The target is a PAS domain-containing protein from Alphaproteobacteria. The site is a largely hydrophobic face of its beta strands, bordered by loops that carry polar and acidic residues.

Target sequence: MDLPLPLIPHLVVIDVVGSPMDFRCRFWGTWHVQFHGYDQTNKLVSELDPPPYSELLSQQYKHTIKMREPQLFVQRIPVKRDLWAITELSRFPLSNDGETVTNILSVELPFGDTSEVHEYFSGPD

The starting design, a 66-residue minibinder: RRRLRAVAVLESEDDDDDDDDREALLVLERLLGTVIYIGVRYRNGRLEIYVWDPRTGRFVLVFASR

The predicted pose of the binder on its target:
Amino acid sequence: MDLPLPLIPHLVVIDVVGSPMDFRCRFWGTWHVQFHGYDQTNKLVSELDPPPYSELLSQQYKHTIKMREPQLFVQRIPVKRDLWAITELSRFPLSNDGETVTNILSVELPFGDTSEVHEYFSGPD
Amino acid sequence: RRRLRAVAVLESEDDDDDDDDREALLVLERLLGTVIYIGVRYRNGRLEIYVWDPRTGRFVLVFASR
């Protein structure tokens, strides 16, 4: 029982950049790499594939900026063959001056223990 | 029911006169009741993220922007 969940792999840090507003991935935790298939570090959210995923992320980030307070999303994520996981996704708006949101920290954790989710994903159909 | 909680502690605690930083403690209560503590610090405009390590009783730096 080391850390209560190895949190580092589940973190994403983005910069709010650009005009029009876009988001640059500064840290893309390894759990997300495994889950989404590729390391998105230094990529813009507007350039992610597929376009509906890119748009979903952008809207969640923009919503978090609009609200200026932590946002919780509970989402159903497809896994394989009509199986899916439920994840807890928390987005924290961060500001270096207390006025403008400059970063968003996201934590995405599967419902339940990580080992339960891994067994569910890895088990036979 | 579950809720997201953020407890912010904003201050310039740095003894260095030229450095200005802001700190916050983020408290995330998971749906199953587990609580996660994440420290956030802006130091001279650079973002630092810390995770609480209960084994050592310390925050561990896990990300720093450049």
């Amino acid at each position: 029982m080391d850390l209560p969940l190895p949190l580092i792999p589940h973190l994403v840090v983005i910069d709010v950049v650009g005009s029009p507003m876009d988001f640059r991935c500064r840290f893309w935790g390894t759990w997300h790499v495994q889950f989404h298939g590729y390391d998105q570090t230094n990529k813009l959210v507007s350039e992610l594939d597929p376009p509906p995923y890119s748009e979903l992320l952008s809207q969640q980030y923009k919503h978090t900026i609009k609200m200026r307070e932590p946002q919780l999303f509970v989402q159903r994520i497809p896994v394989k063959r009509d199986l899916w996981a439920i994840t807890e996704l928390s987005r924290f708006p961060l500001s270096n001056d207390g006025e403008t949101v400059t970063n968003i920290l996201s934590v995405e954790l599967p419902f339940g223990d990580t080992s339960e989710v891994h067994e569910y994903f890895s088990g036979p159909d | 029911r579950r809720r997201l909680r953020a407890v912010a502690v904003l201050e310039s605690e740095d003894d260095d006169d030229d450095d200005d930083d802001r700190e916050a403690l983020l408290v995330l209560e998971r749906l199953l009741g587990t609580v996660i503590y994440i420290g956030v610090r802006y130091r001279n405009g650079r973002l630092e993220i810390y995770v609480w390590d209960p084994r050592t009783g310390r925050f561990v730096l896990v990300f720093a922007s450049r």

At the start, binder L26, L28, I38 and I49 cover target S90, F92, L105 and V107. On one side, binder R30 forms a salt bridge with target E88; on the other, binder R22 and Y42 meet the target loop around N96. Each step edits the best design so far, called the template, and is compared with it. All structures and outcomes here reflect how a predictive model sees the interface, and none was measured.

We begin with D to Y at position 53, and the variant is expected to be a much weaker binder. Binder D53, in strand 4, has no stable target contact, and with tyrosine the binder cannot be placed reliably. The contacts don't explain why, and the starting design remains the template.

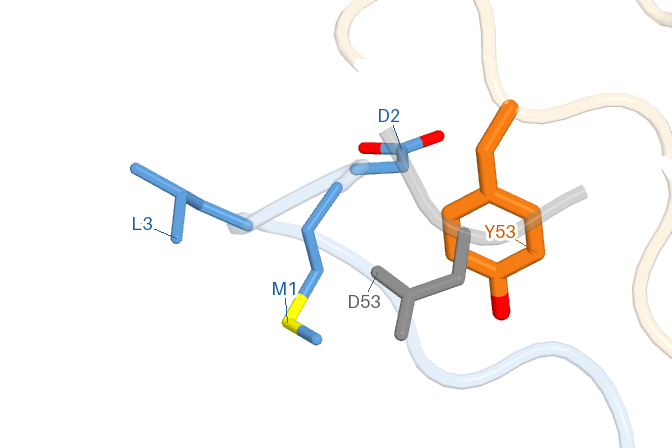
D to Y at position 53 near target M1, D2 and L3, with the old side chain gray, the new one orange and target residues blue. In every panel, a dashed line is a polar contact in that particular model; the discussion ignores those that don't recur across predictions.

Next come V to E at position 51 and F to M at position 63, which give a much weaker predicted binder. Binder V51 rests on target L7, and F63 on target V13, R26 and F27. The variant has no dependable pose. A charge beside leucine and the loss of an aromatic ring are both plausible costs, and neither edit is kept.

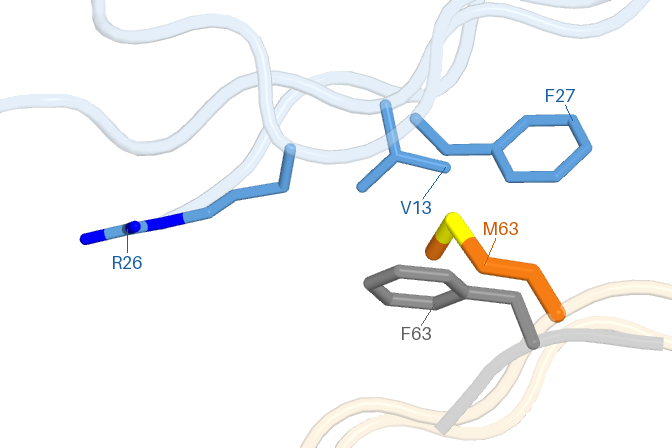
F to M at position 63 beside target V13, R26 and F27, with the variant overlaid on the earlier pose.

With L to S at position 4 and V to Y at position 7, the design is expected to be a stronger binder and becomes the template. Loop position 4 trades packing on target P70, Q71, L72 and F92 for a hydrogen bond to target E88. Position 7 in strand 1, previously without a stable contact, now grazes target P70 and F92. Elsewhere, binder L28 loses target V107 and binder L31 loses target F111. Pairing a hydroxyl with a carboxylate may help, though either edit could be responsible.

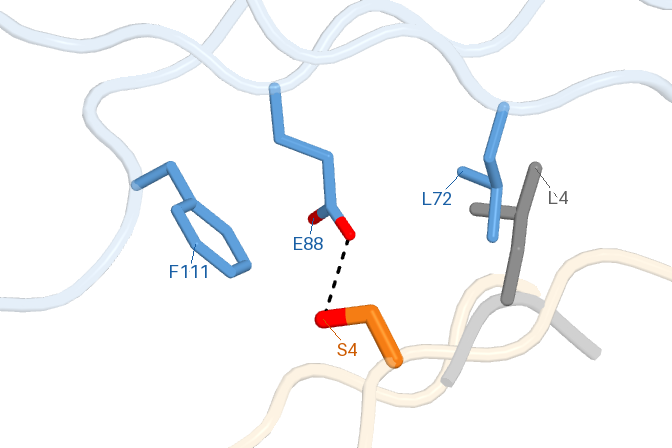
L to S at position 4 with target L72, E88 and F111, the old binder overlaid on the new pose.

This step combines Y to G at position 7, R to A at position 22 and I to F at position 49. A much weaker binder is expected, so the template stays. Binder Y7 grazes the target, R22 lies against target N96 and D97, and I49 against target L105, while the variant's placement is uncertain. Glycine may loosen strand 1, or phenylalanine may crowd the interface.

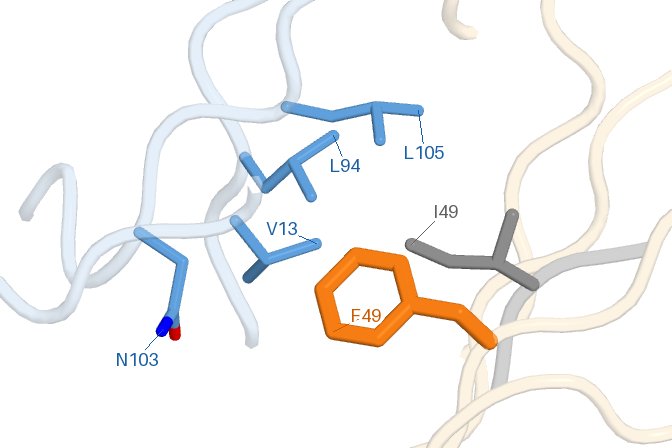
I to F at position 49 among target V13, L94, N103 and L105.

Changing R to E at position 22, I to Y at position 49 and S to N at position 65 yields a much weaker predicted binder, which is dropped. Binder S65 only brushes target R26, and the new contacts cannot be read reliably. Glutamate might be repelled by target D97, and tyrosine might be too bulky against target L105.

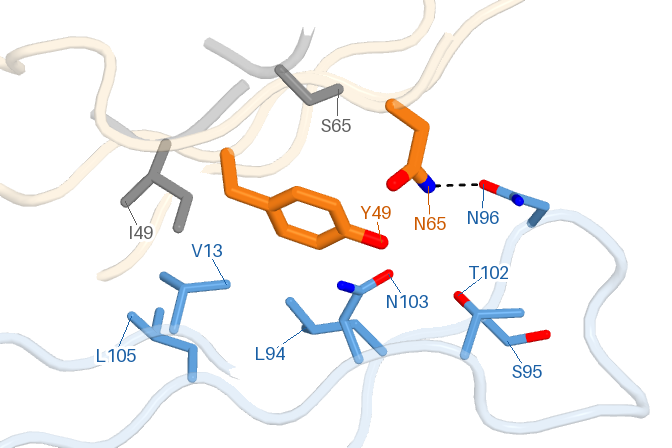
I to Y at position 49 and S to N at position 65, with target residues including V13, L94 and L105.

L to I at position 28 is expected to make a stronger binder. In the template, this strand 2 leucine contacts only target S90, whereas isoleucine also reaches target F92 and V107. The two side chains are the same size, so branching nearer the backbone probably fits this surface better. I28 is carried forward.

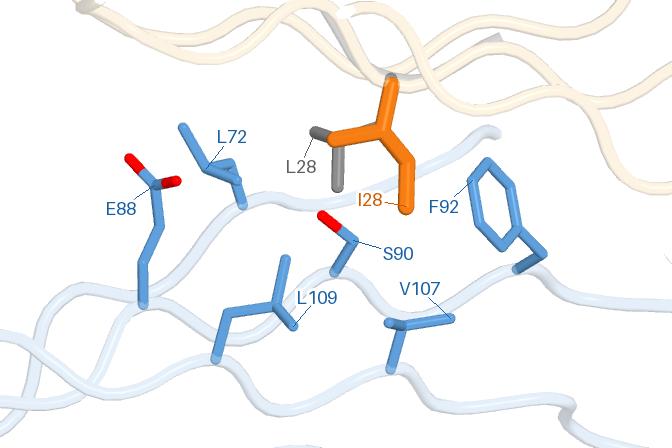
L to I at position 28, with target residues including S90, F92 and V107.

S to L at position 4, together with A to R at position 6, is expected to give a much weaker binder. Binder S4's hydrogen bond to target E88 disappears, as does the packing A6 now has on target F92, and neither replacement finds a lasting partner. Binder Y7 gains packing on target P70, and binder L31 on target F111, apparently too little to compensate. The template stays.

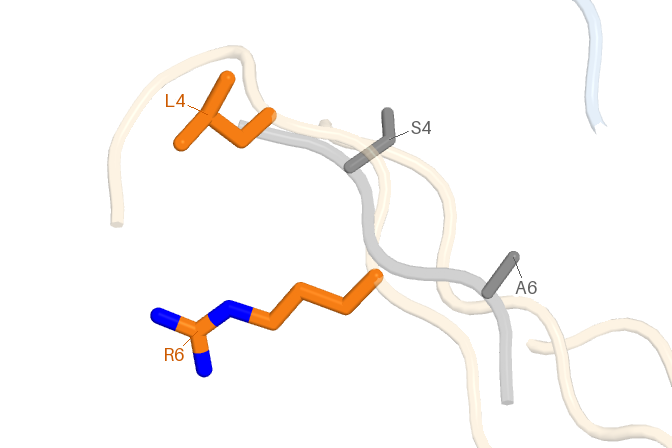
A to R at position 6 and S to L at position 4, the old binder overlaid on the new pose, with no target residue near enough to draw.

For A to F at position 6 plus L to W at position 26, the expectation is a much weaker binder. Both original residues touch target F92, so two large rings may be competing for limited room. No reliable pose is available to confirm that, and both edits are discarded.

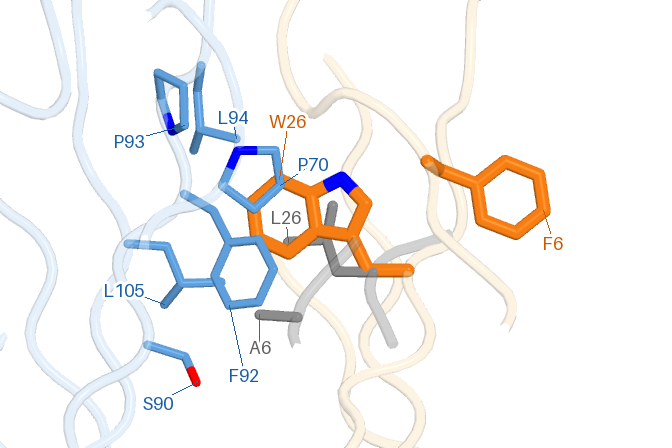
L to W at position 26 and A to F at position 6, with target residues including P70, F92 and L94.

I to L at position 49 leaves predicted binding about the same. Either side chain packs from strand 4 against target L105, which suggests some freedom of shape for an aliphatic residue of this size. The template keeps I49.

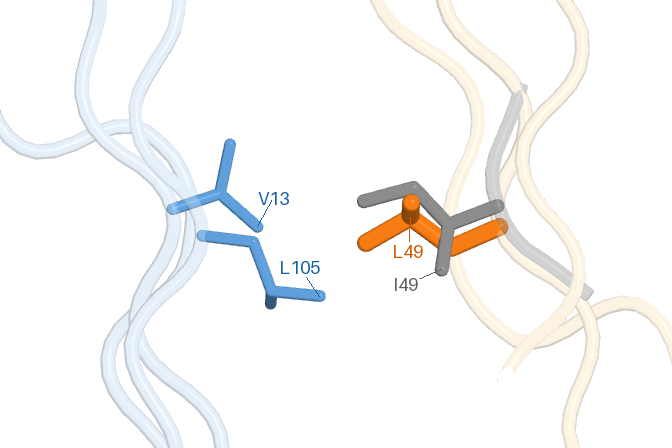
I to L at position 49 beside target V13 and L105.

The next variant carries A to H at position 6, R to H at position 22 and F to L at position 63, and is expected to be a much weaker binder. The original residues meet three separate target patches: F92, the N96 and D97 loop, and the V13, R26 and F27 cluster. Without a trustworthy new pose, the loss cannot be traced to any one of them. None of the edits is kept.

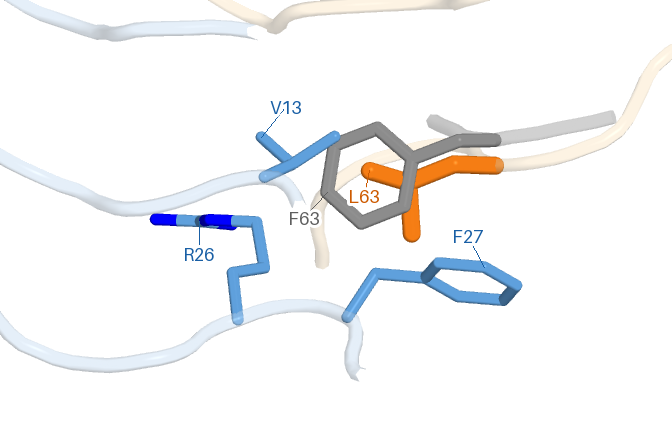
F to L at position 63 beside target V13, R26 and F27.

Pairing A to G at position 6 with R to E at position 22 produces a much weaker predicted binder, and the template stands. The variant's position on the target is unresolved. Glycine removes the methyl group at the target F92 contact, and glutamate would bring a like charge toward target D97, so either could contribute.

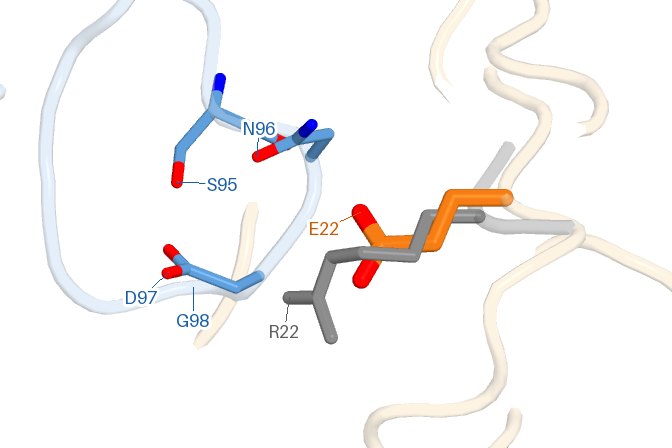
R to E at position 22 beside target S95, N96, D97 and G98.

After S to Q at position 4, R to D at position 22 and I to D at position 38, the design is expected to be a much weaker binder and is set aside. Binder I38, in strand 3, sits on target L7 and L105, an unfriendly setting for a carboxylate. The other edits may disturb contacts with target E88 and D97, although no dependable pose emerges to show it.

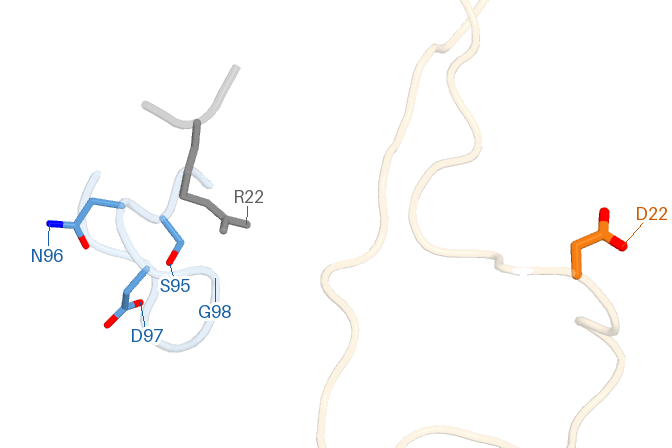
R to D at position 22 near target N96 and D97, with the variant overlaid on the earlier pose.

L to I at position 26, on its own, is expected to make a much weaker binder. This strand 2 position still touches target F92, but binder I49 loses its contact with target L105. The branching that suits position 28 may here shift the surrounding packing. L26 stays.

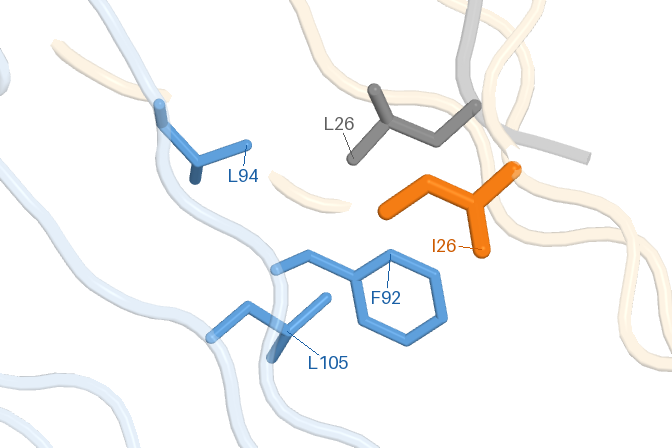
L to I at position 26 among target F92, L94 and L105.

In strand 1, Y to F at position 7 and A to K at position 8 give a much weaker predicted binder. Either ring grazes target P70 and F92, while lysine loses alanine's faint contact with target P70, and binder V60 picks up target L5. These small changes don't account for so large a drop. The template is unchanged.

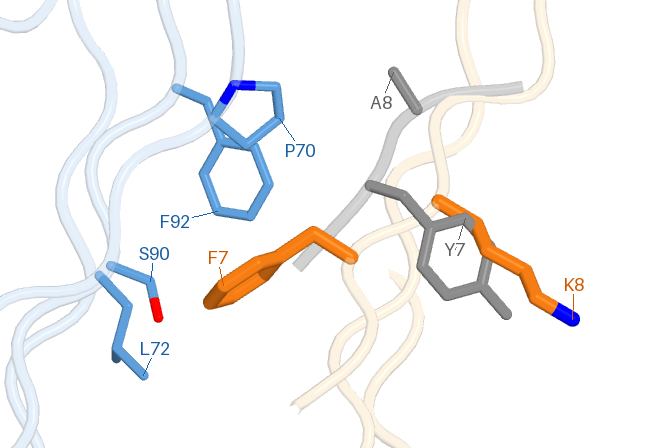
Y to F at position 7 and A to K at position 8, with target P70, L72, S90 and F92.

Editing a loop with L to P at position 31 and L to S at position 32 is expected to give a stronger binder, the new template. Neither leucine has a stable target contact by this point. P31 has none either, and S32 lightly touches target D113. Farther away, binder R3 gains target F111, binder A6 gains target L72, and binder S4 adds a backbone hydrogen bond to target E88. A stiffer, more polar loop may help these residues settle, but the two edits are not separated.

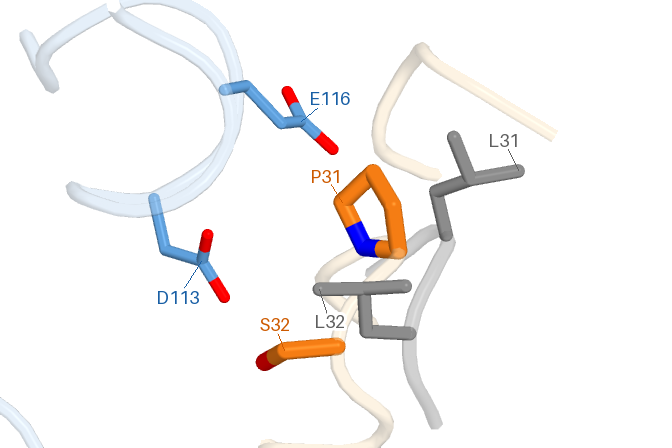
L to S at position 32 and L to P at position 31, with target D113 and E116.

With E to R at position 23 and Y to F at position 42, the design is expected to bind about as well as the template, which is retained. Position 23 has no lasting contact in either form. In strand 3, F42 keeps the ring's packing on target L94, S95 and N96 but loses tyrosine's hydrogen bonds to target T102 and N103. Those bonds may add little, unless R23 offsets their loss.

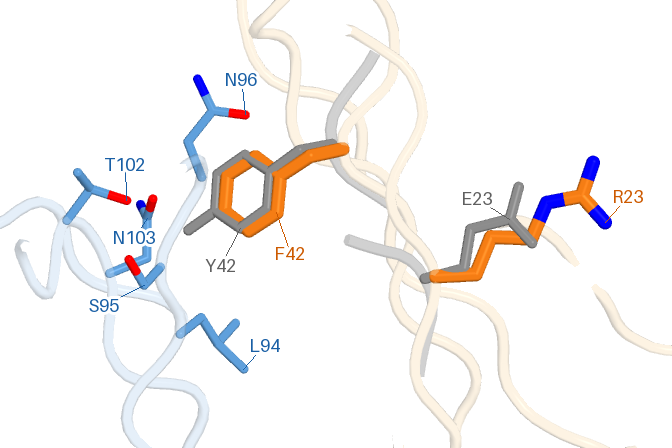
Y to F at position 42 and E to R at position 23, with target L94, S95, N96, T102 and N103.

Combining I to V at position 49 with V to S at position 62 is expected to give a much weaker binder, so the template stays. Binder I49 by now rests on target V13 as well as L105, and binder V62, in strand 5, lies against target I8. The variant's placement is too uncertain to show new contacts. Valine may be too short at 49, or serine too polar beside target I8, and this step cannot tell the two apart.

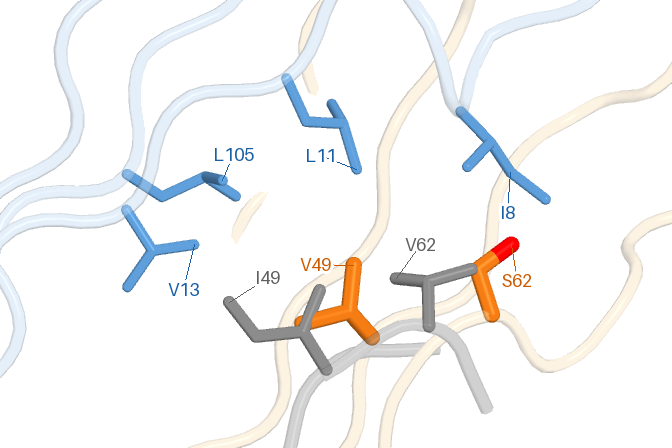
V to S at position 62 and I to V at position 49 near target I8, L11, V13 and L105, with the variant overlaid on the earlier pose.

D to N at position 20, A to S at position 24 and Y to F at position 42 together are expected to make a stronger binder, and all are kept. Positions 20 and 24 make no stable target contact before or after, and F42 again keeps the packing without the hydrogen bonds. The contacts leave the gain unexplained. Since F42 also appears in the neutral step with R23, an indirect effect of N20 or S24 is possible.

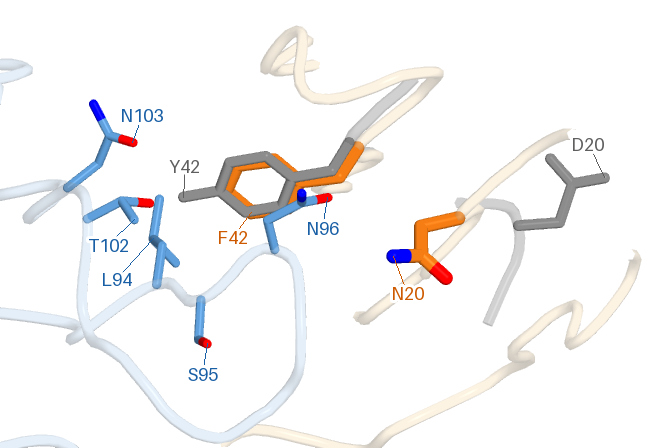
Y to F at position 42 and D to N at position 20, with target L94, S95, N96, T102 and N103.

That design is the best overall: RRRSRAYAVLESEDDDDDDNDRESLLVIERPSGTVIYIGVRFRNGRLEIYVWDPRTGRFVLVFASR

It differs from the start by S4, Y7, N20, S24, I28, P31, S32 and F42. Its interface is modelled with confidence, and it is expected to be a much stronger binder than the starting design.

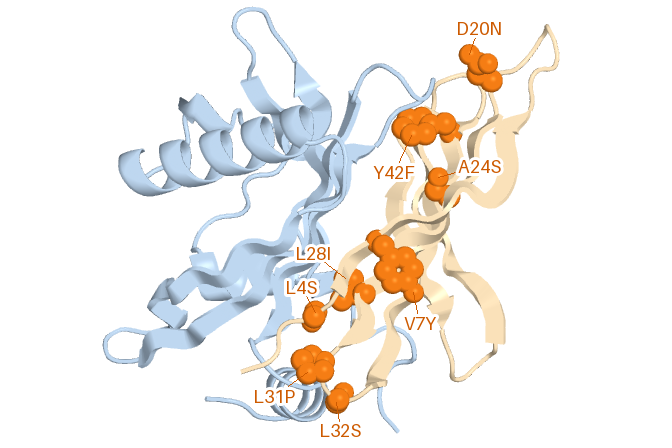
The whole final complex, with the target pale blue, the binder pale orange and side chains that differ from the start as orange spheres.

For this target, the predictions favor a closely fitted aliphatic center: binder L26 on target F92, I28 on target S90, F92 and V107, and I38 and I49 on target L105. Shape matters by position, with leucine preferred at 26, isoleucine at 28 and either at 49. Aromatic rings flank this center, binder F42 by target L94 and binder F63 by target F27, and position 42 does not appear to need a hydroxyl. At the rim, the favored designs engage target E88 through binder S4 and the unedited R30, keep binder R22 beside target D97, and use proline and serine at 31 and 32.

The predictions argue against acids at hydrophobic positions 38 and 51, aromatics at 26 and 49, valine at 49, serine at 62, and replacing binder A6, R22 or F63, though all of those warnings come from combined edits. They also disfavor tyrosine at 53, even though the original aspartate makes no stable contact with the target.